Student: Leucine stands out at this site, recurring all along a mostly helical patch of a MerR family transcriptional regulator from Chromatiaceae.

The target sequence is: MAQIESGIEGIVLDEAVTVSLTELTQLCGANGRAIELMVIEGVLRPQGGQPGDWRFSGEEVRRARRAVRLQHDLDLNLAGAALALDLLDELERLRERLQALERQLGER

The starting nanobody is: EVQLVESGGGLVQPGRSLTLSCAASGFTSDLVFVGWYRQAPGKQRELVAAIIGTTLNYADSVKGRFTISRDNAKNSIYLQMNSLRPEDTALYYCAALAVDTSRTYWGQGTQVTVSS

Modelled complex:
Amino acid sequence: MAQIESGIEGIVLDEAVTVSLTELTQLCGANGRAIELMVIEGVLRPQGGQPGDWRFSGEEVRRARRAVRLQHDLDLNLAGAALALDLLDELERLRERLQALERQLGER
Amino acid sequence: EVQLVESGGGLVQPGRSLTLSCAASGFTSDLVFVGWYRQAPGKQRELVAAIIGTTLNYADSVKGRFTISRDNAKNSIYLQMNSLRPEDTALYYCAALAVDTSRTYWGQGTQVTVSS
């Protein structure tokens, strides 16, 4: 079983704080090539033009950790993990919108 | 109370067919991923077939022989296994990823044995 729970819960990241490629590999338990592939495939979109200059936001740290966990837990390649992440994010977004609309209707 | 329960395993002759079923109960949200995995003694678990949203994925070793399907009305996931070979012998598990919890759930497995 992956150790992702202790890693995710132990990280508190301000939206203004960014991390380097090296720091992200440590936070995810993934090697640098794995993170580079996530950037190449569009899973992560850091600032900077080259791997040595990349800066990753807190949102991207959370997304990278979820991708690594899905790959380990479900034996998915990166493309499969990315698709599952996109669907999870979209469904979570839609649920939040539905809840917000229900509150607006209930306020009447 | 969330459960995945596999059934339909058994002993079959090479070249024959078998259908595995996975009954999903207790889930209150969509399953964004459903899949079948197998593990033979002494080997690593491998993904056999999956449905991710509407996209189907198969291991190369089973393409053209196995078909994954899903019946939302029955809350069931199926694996149709045709042209079975001795190397398909394994314990088969279903797994699912639920939206509301963002967690992966696993069944206990059903044994498939293909005698040579």
């Amino acid at each position: 079983m992956a150790q992702i729970e202790s890693g995710i819960e132990g990280i508190v990241l301000d939206e203004a704080v960014t991390v380097s490629l090296t720091e992200l590999t440590q936070l995810c338990g993934a090697n640098g090539r794995a993170i580079e592939l996530m950037v190449i495939e569009g899973v992560l979109r850091p600032q900077g033009g080259q791997p040595g200059d990349w800066r990753f936001s807190g949102e991207e740290v959370r997304r990278a950790r979820r991708a690594v966990r899905l790959q380990h837990d479900l034996d998915l390649n990166l493309a499969g993990a990315a698709l599952a992440l996109d669907l999870l994010d979209e469904l979570e977004r839609l649920r939040e919108r539905l809840q917000a609309l229900e509150r607006q209707l209930g306020e009447r | 109370e969330v459960q995945l329960v596999e059934s339909g395993g058994g002993l079959v002759q090479p070249g024959r067919s078998l259908t595995l079923s996975c009954a999903a109960s207790g889930f209150t949200s969509d399953l964004v991923f459903v899949g079948w995995y197998r593990q033979a003694p002494g080997k690593q678990r491998e993904l056999v077939a999956a449905i991710i949203g509407t996209t189907l994925n198969y291991a190369d070793s089973v393409k053209g022989r196995f078909t994954i399907s899903r019946d939302n009305a029955k809350n069931s996931i199926y694996l149709q296994m045709n042209s079975l070979r001795p190397e398909d012998t394994a314990l088969y598990y279903c797994a699912a990823l639920a939206v509301d919890t963002s967690r992966t759930y696993w069944g206990q497995g059903t044994q498939v044995t293909v005698s040579s």

How do they meet?

Tutor: All structures and binding effects here are computed, so experiments might show something different. Numbering runs sequentially along each chain, without an antibody scheme.

The binder's Val32 and Phe33 in CDR1, Ile52 and Thr55 in CDR2, and Leu97, Val99 and Thr104 in CDR3 cover the target's leucines. From the framework, Tyr37 hydrogen bonds to the backbone of target Leu74, while Arg45 bonds to the backbone of target Asp73 and forms a salt bridge with Asp75. Binder Ser102 hydrogen bonds to target Arg66 and Glu92.

Student: What does changing the binder's aspartate 100 to glycine, in CDR3, do?

Tutor: It is predicted to bind worse than the start, our baseline. Asp100 only grazes target Arg95, and the mutant has no reliable pose, so contacts explain little. Glycine may make the loop too flexible.

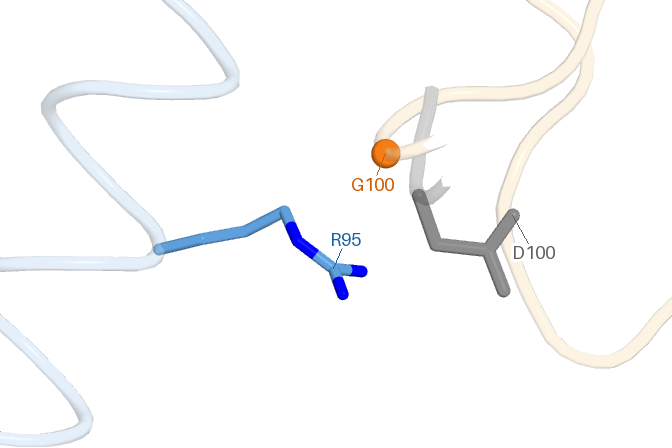
Aspartate 100 to glycine near target Arg95, with the old side chain gray, the new orange and target residues blue. In every panel, a dashed line is a polar contact in that particular model; the description keeps to bonds found in a majority of the models.

Student: And alanine 98 to valine, in the same loop?

Tutor: That is predicted to impair binding. Ala98 makes only glancing contact with target Leu88, and the valine mutant cannot be placed with confidence. Perhaps a branched side chain crowds the loop.

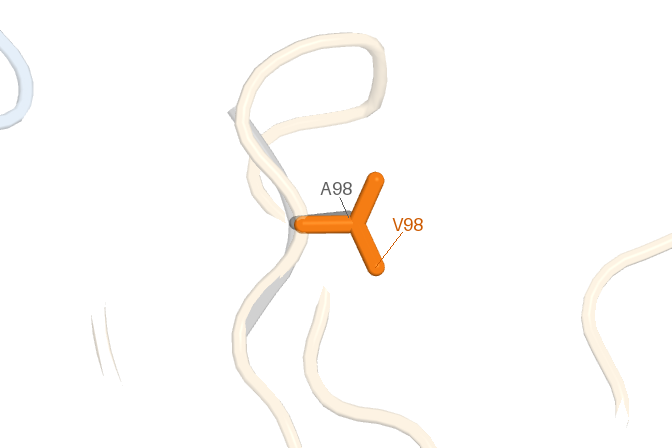
Alanine 98 to valine, with no target residue near enough to draw.

Student: What about aspartate 100 to tryptophan?

Tutor: A large predicted loss, with no dependable pose. Since both glycine and a bulky ring fare worse, aspartate may contribute through loop shape or attraction to target Arg95, despite hardly touching it.

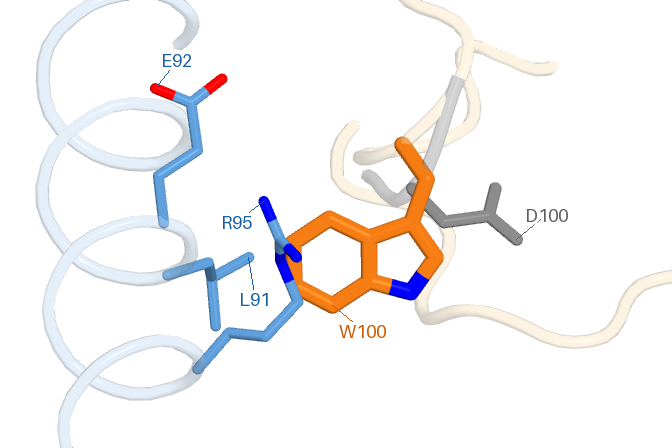
Aspartate 100 to tryptophan beside target Leu91, Glu92 and Arg95.

Student: How does glycine 53 to glutamine fare in CDR2?

Tutor: It is predicted to be very damaging. Gly53 just brushes target Leu87, and the mutant's placement is uncertain. The turn may need glycine's backbone freedom, or lack room for a side chain.

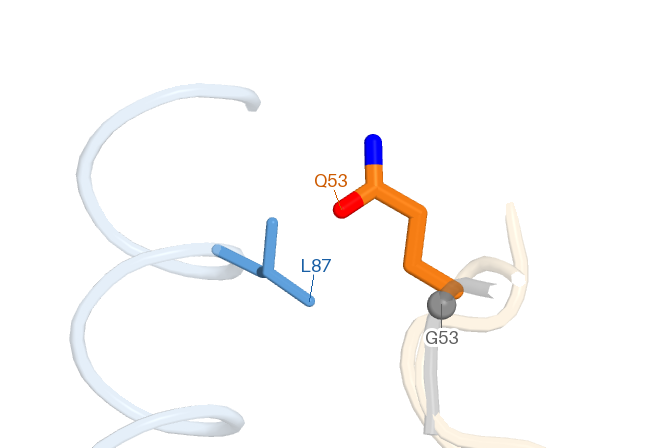
Glycine 53 to glutamine near target Leu87.

Student: Suppose CDR1 takes both aspartate 30 to glycine and phenylalanine 33 to tyrosine?

Tutor: The pair is predicted to bind far worse. Asp30 has no steady target contact, whereas Phe33 rests against target Leu74 and Leu76. Burying a hydroxyl there could be costly, but no trustworthy pose emerges, and neither substitution can be blamed alone.

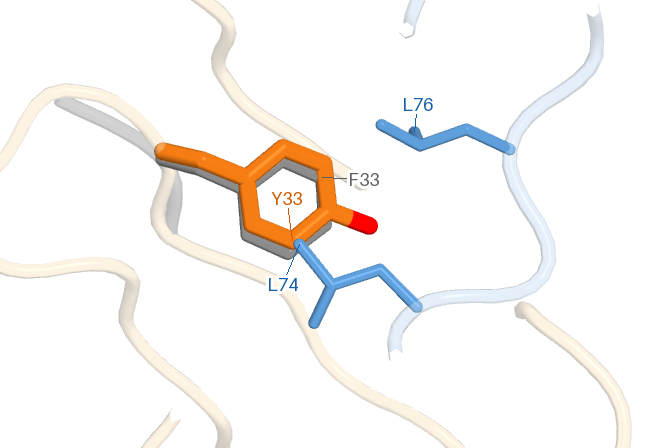
Phenylalanine 33 to tyrosine beside target Leu74 and Leu76.

Student: And phenylalanine 33 to glutamate, by itself?

Tutor: The predicted effect is strongly negative, again without a convincing pose. Glutamate replaces the ring covering target Leu74 and Leu76 with a charge, which would probably have to shed water without finding a polar partner.

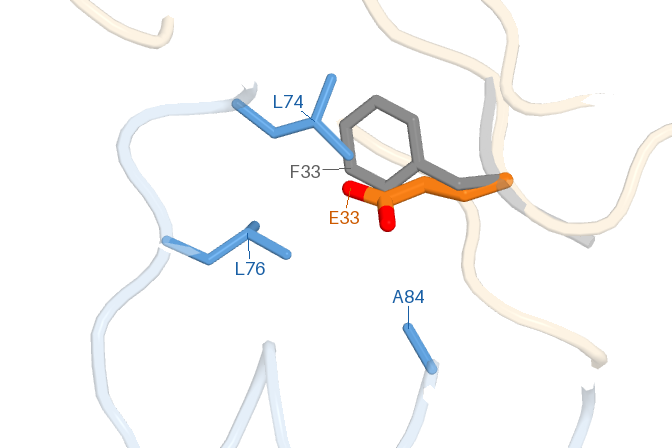
Phenylalanine 33 to glutamate, overlaid on the earlier pose, with target Leu74, Leu76 and Ala84.

Student: What happens with serine 102 to glutamate in CDR3?

Tutor: It is predicted to bind far better and becomes the baseline. Serine's hydrogen bonds to target Arg66 and Glu92 give way to salt bridges with Arg66 and Arg69, a backbone hydrogen bond to Arg69, and packing against Leu88. Glutamate plausibly suits this spot because its charged tip reaches both arginines while its carbon stem meets the leucine.

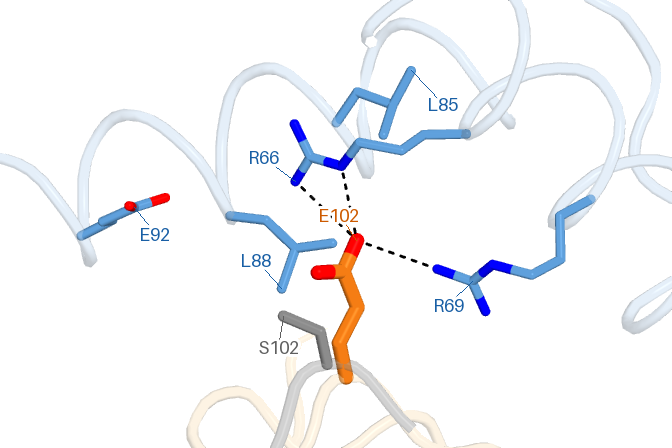
Serine 102 to glutamate among target Arg66, Arg69, Leu88 and Glu92.

Student: From there, glutamate 102 to tryptophan?

Tutor: That is predicted to impair binding severely, and the complex cannot be modelled confidently. A bulky neutral ring cannot form glutamate's salt bridges to target Arg66 and Arg69, which likely contributes.

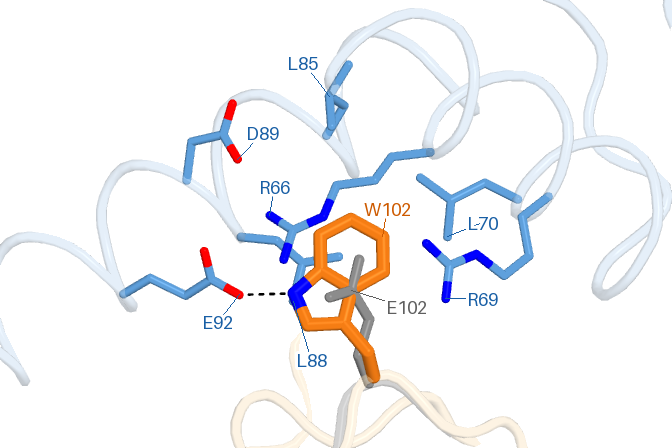
Glutamate 102 to tryptophan among target Arg66, Arg69, Leu70 and Leu88.

Student: How about glutamate 102 to glutamine?

Tutor: A predicted loss. Two salt bridges become a hydrogen bond to target Arg66, and binder Arg45 loses its links to target Asp73 and Asp75. Glutamine is nearly the same shape as glutamate, so this suggests the charge matters.

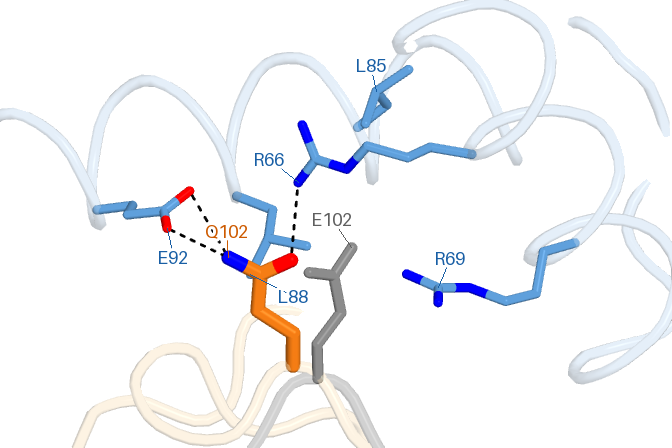
Glutamate 102 to glutamine near target Arg66, Arg69 and Leu88.

Student: What of phenylalanine 33 to tryptophan together with valine 99 to isoleucine?

Tutor: This mutant is predicted to bind much worse. In the baseline, Phe33 meets target Leu74 and Leu76, and Val99 meets Leu88 and Leu91. Both substitutions add bulk, so crowding is plausible, but there is no secure pose and their effects cannot be separated.

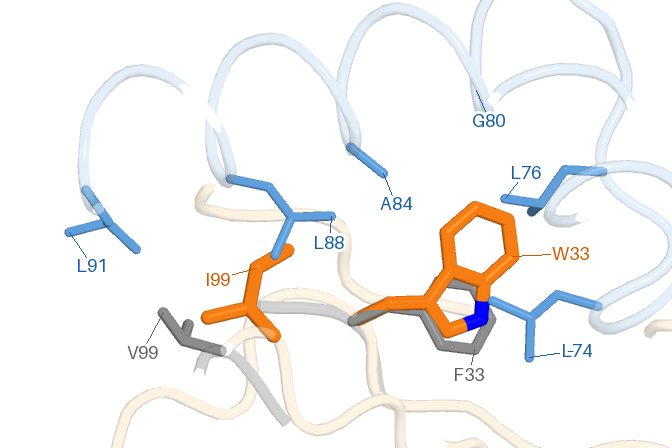
Phenylalanine 33 to tryptophan and valine 99 to isoleucine, overlaid on the earlier pose, with target Leu74, Leu76, Leu88 and Leu91.

Student: And isoleucine 52 to methionine in CDR2?

Tutor: It is predicted to be tolerated, with binding about unchanged, so the baseline keeps isoleucine. Methionine retains target Gly80, Leu83 and Ala84 and adds Leu76 and Leu87, while binder Arg45 loses its hydrogen bond to target Asp73. Touching more residues does not guarantee an advantage.

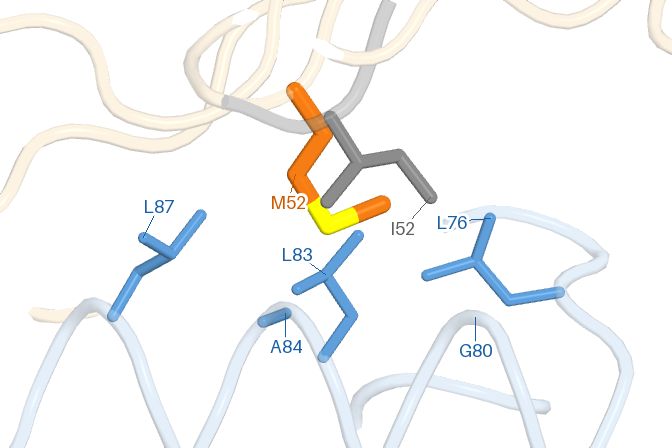
Isoleucine 52 to methionine among target Leu76, Gly80, Leu83, Ala84 and Leu87.

Student: What does phenylalanine 33 to leucine do?

Tutor: It is predicted to improve binding, and joins Glu102 in the baseline. Leucine still contacts target Leu74 and Leu76. Binder Val32 gains target Ala84, and framework Leu47 gains packing and a backbone hydrogen bond with target Asp75. Meanwhile binder Tyr37 leaves Asp75, and Arg45 loses both its polar links. A smaller nonpolar side chain may let the neighbouring surfaces settle together more comfortably.

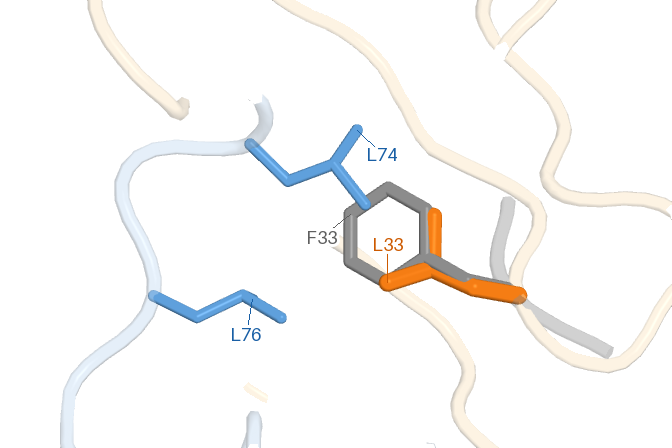
Phenylalanine 33 to leucine beside target Leu74 and Leu76.

Student: On that baseline, glutamate 102 to asparagine?

Tutor: The predicted loss is large. Glutamate bridges target Arg66 and Arg69 and leans on Leu88, whereas asparagine scarcely reaches Arg66 and Leu88. Binder Leu33 and Leu97 also lose target Leu74, and Leu97 loses Leu70. Being both shorter and neutral seems especially costly.

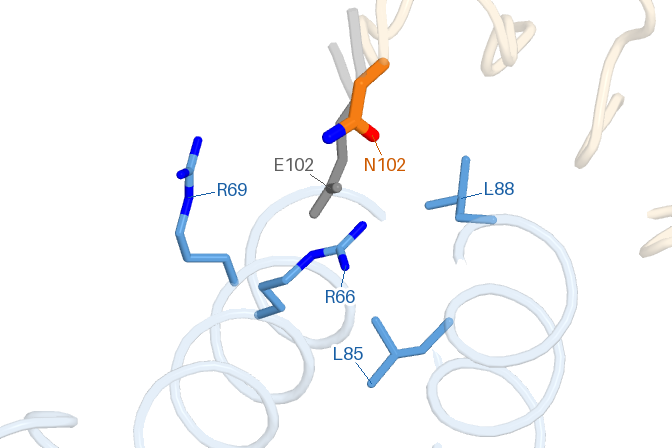
Glutamate 102 to asparagine near target Arg66, Arg69 and Leu88.

Student: How do threonine 55 to glutamate and valine 99 to alanine fare together?

Tutor: They are predicted to be advantageous, and both enter the baseline. Glu55 lies against target Leu83, as threonine does. Ala99 keeps target Leu91 but gives up Leu88, and binder Asp30 now reaches Leu91 too. These contacts do not clearly explain the result, and neither substitution earns the credit alone.

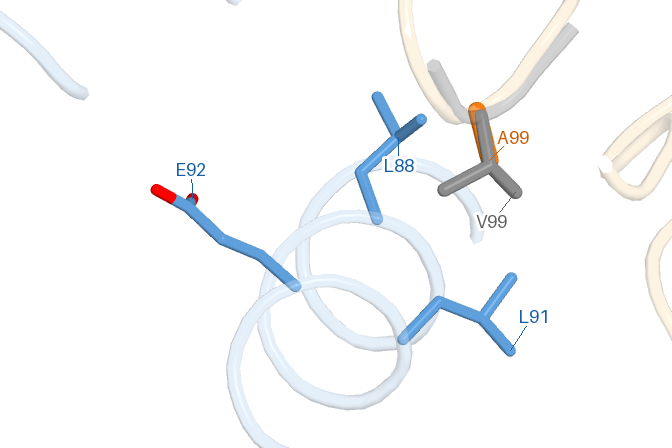
Valine 99 to alanine beside target Leu88, Leu91 and Glu92.

Student: What about valine 32 to threonine with glutamate 102 to glutamine?

Tutor: That combination is predicted to be highly damaging. Thr32 keeps valine's contacts with target Ala84, Leu87 and Leu88, but brings a hydroxyl to a greasy surface. Gln102 still touches Leu88 but trades the salt bridges for a hydrogen bond to Arg66, and binder Ala99 loses target Leu91. Glutamine alone is unfavorable on an earlier baseline, while threonine's share is uncertain.

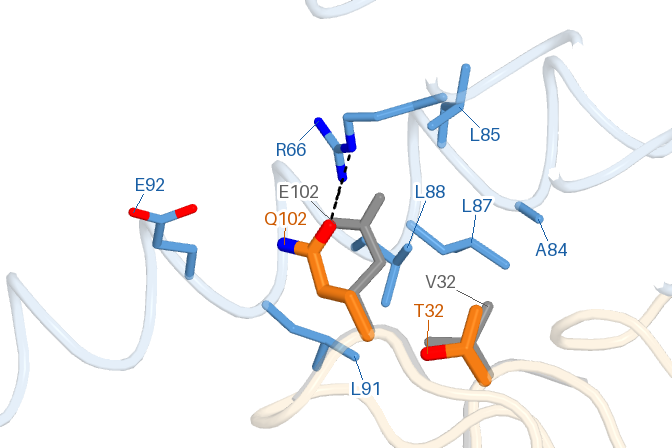
Valine 32 to threonine and glutamate 102 to glutamine with target Arg66, Ala84, Leu87 and Leu88.

Student: And glutamate 102 to aspartate?

Tutor: The predicted effect is negative. Aspartate keeps the salt bridge to target Arg66 but misses Arg69 and Leu88. Binder Leu97 shifts from target Leu70 and Leu74 to Leu88, and binder Leu33 loses Leu74. Length apparently matters as well as charge.

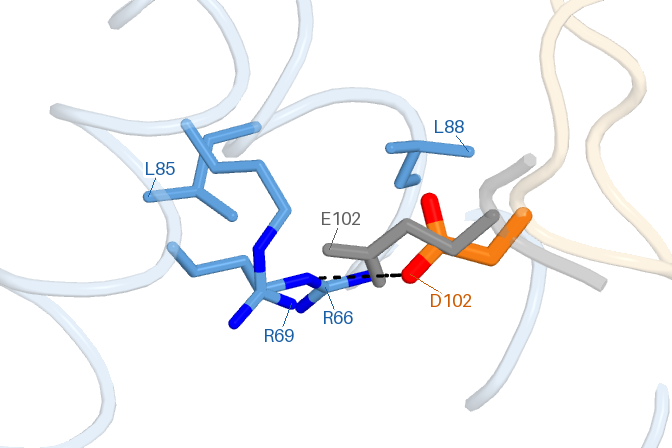
Glutamate 102 to aspartate near target Arg66, Arg69 and Leu88.

Student: What happens with alanine 99 to methionine?

Tutor: It is predicted to bind worse, so alanine stays. Methionine adds target Leu88 to the existing Leu91 contact, but binder Asp30 loses Leu91. The longer side chain may hold CDR1 away from that helix.

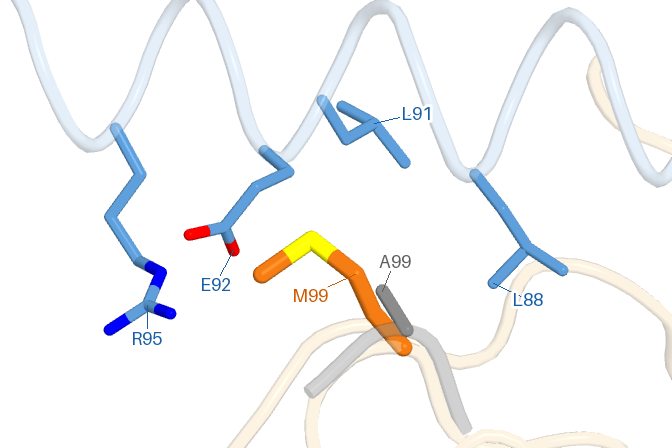
Alanine 99 to methionine among target Leu88, Leu91, Glu92 and Arg95.

Student: Which design ranks highest overall?

Tutor: The one combining phenylalanine 33 to leucine, threonine 55 to glutamate, valine 99 to alanine and serine 102 to glutamate. It is predicted to bind far better than the start, with a confidently modelled interface.

Its sequence is: EVQLVESGGGLVQPGRSLTLSCAASGFTSDLVLVGWYRQAPGKQRELVAAIIGTELNYADSVKGRFTISRDNAKNSIYLQMNSLRPEDTALYYCAALAADTERTYWGQGTQVTVSS

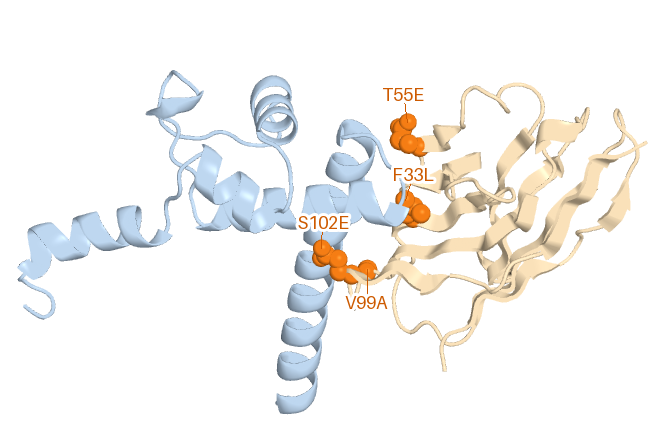
The whole final complex, with the target pale blue, the binder pale orange and side chains differing from the start as orange spheres.

Student: So what does this target want from a binder?

Tutor: The predictions favor glutamate at binder position 102, with the charge and reach to engage both target Arg66 and Arg69. Over the target's leucines, they favor modest nonpolar side chains: Val32, Leu33, Leu97, and isoleucine or methionine at 52. Ala99 and Glu55 are favored as a pair, while framework Tyr37 and Leu47 supply hydrogen bonds at target Leu74 and Asp75.

They argue against a shorter or neutral residue at 102, glutamate at 33 and methionine at 99, and against the tested replacements of Gly53, Ala98 and Asp100, however little those touch the target. Larger rings at 33 also look unfavorable, though they appear only alongside other substitutions.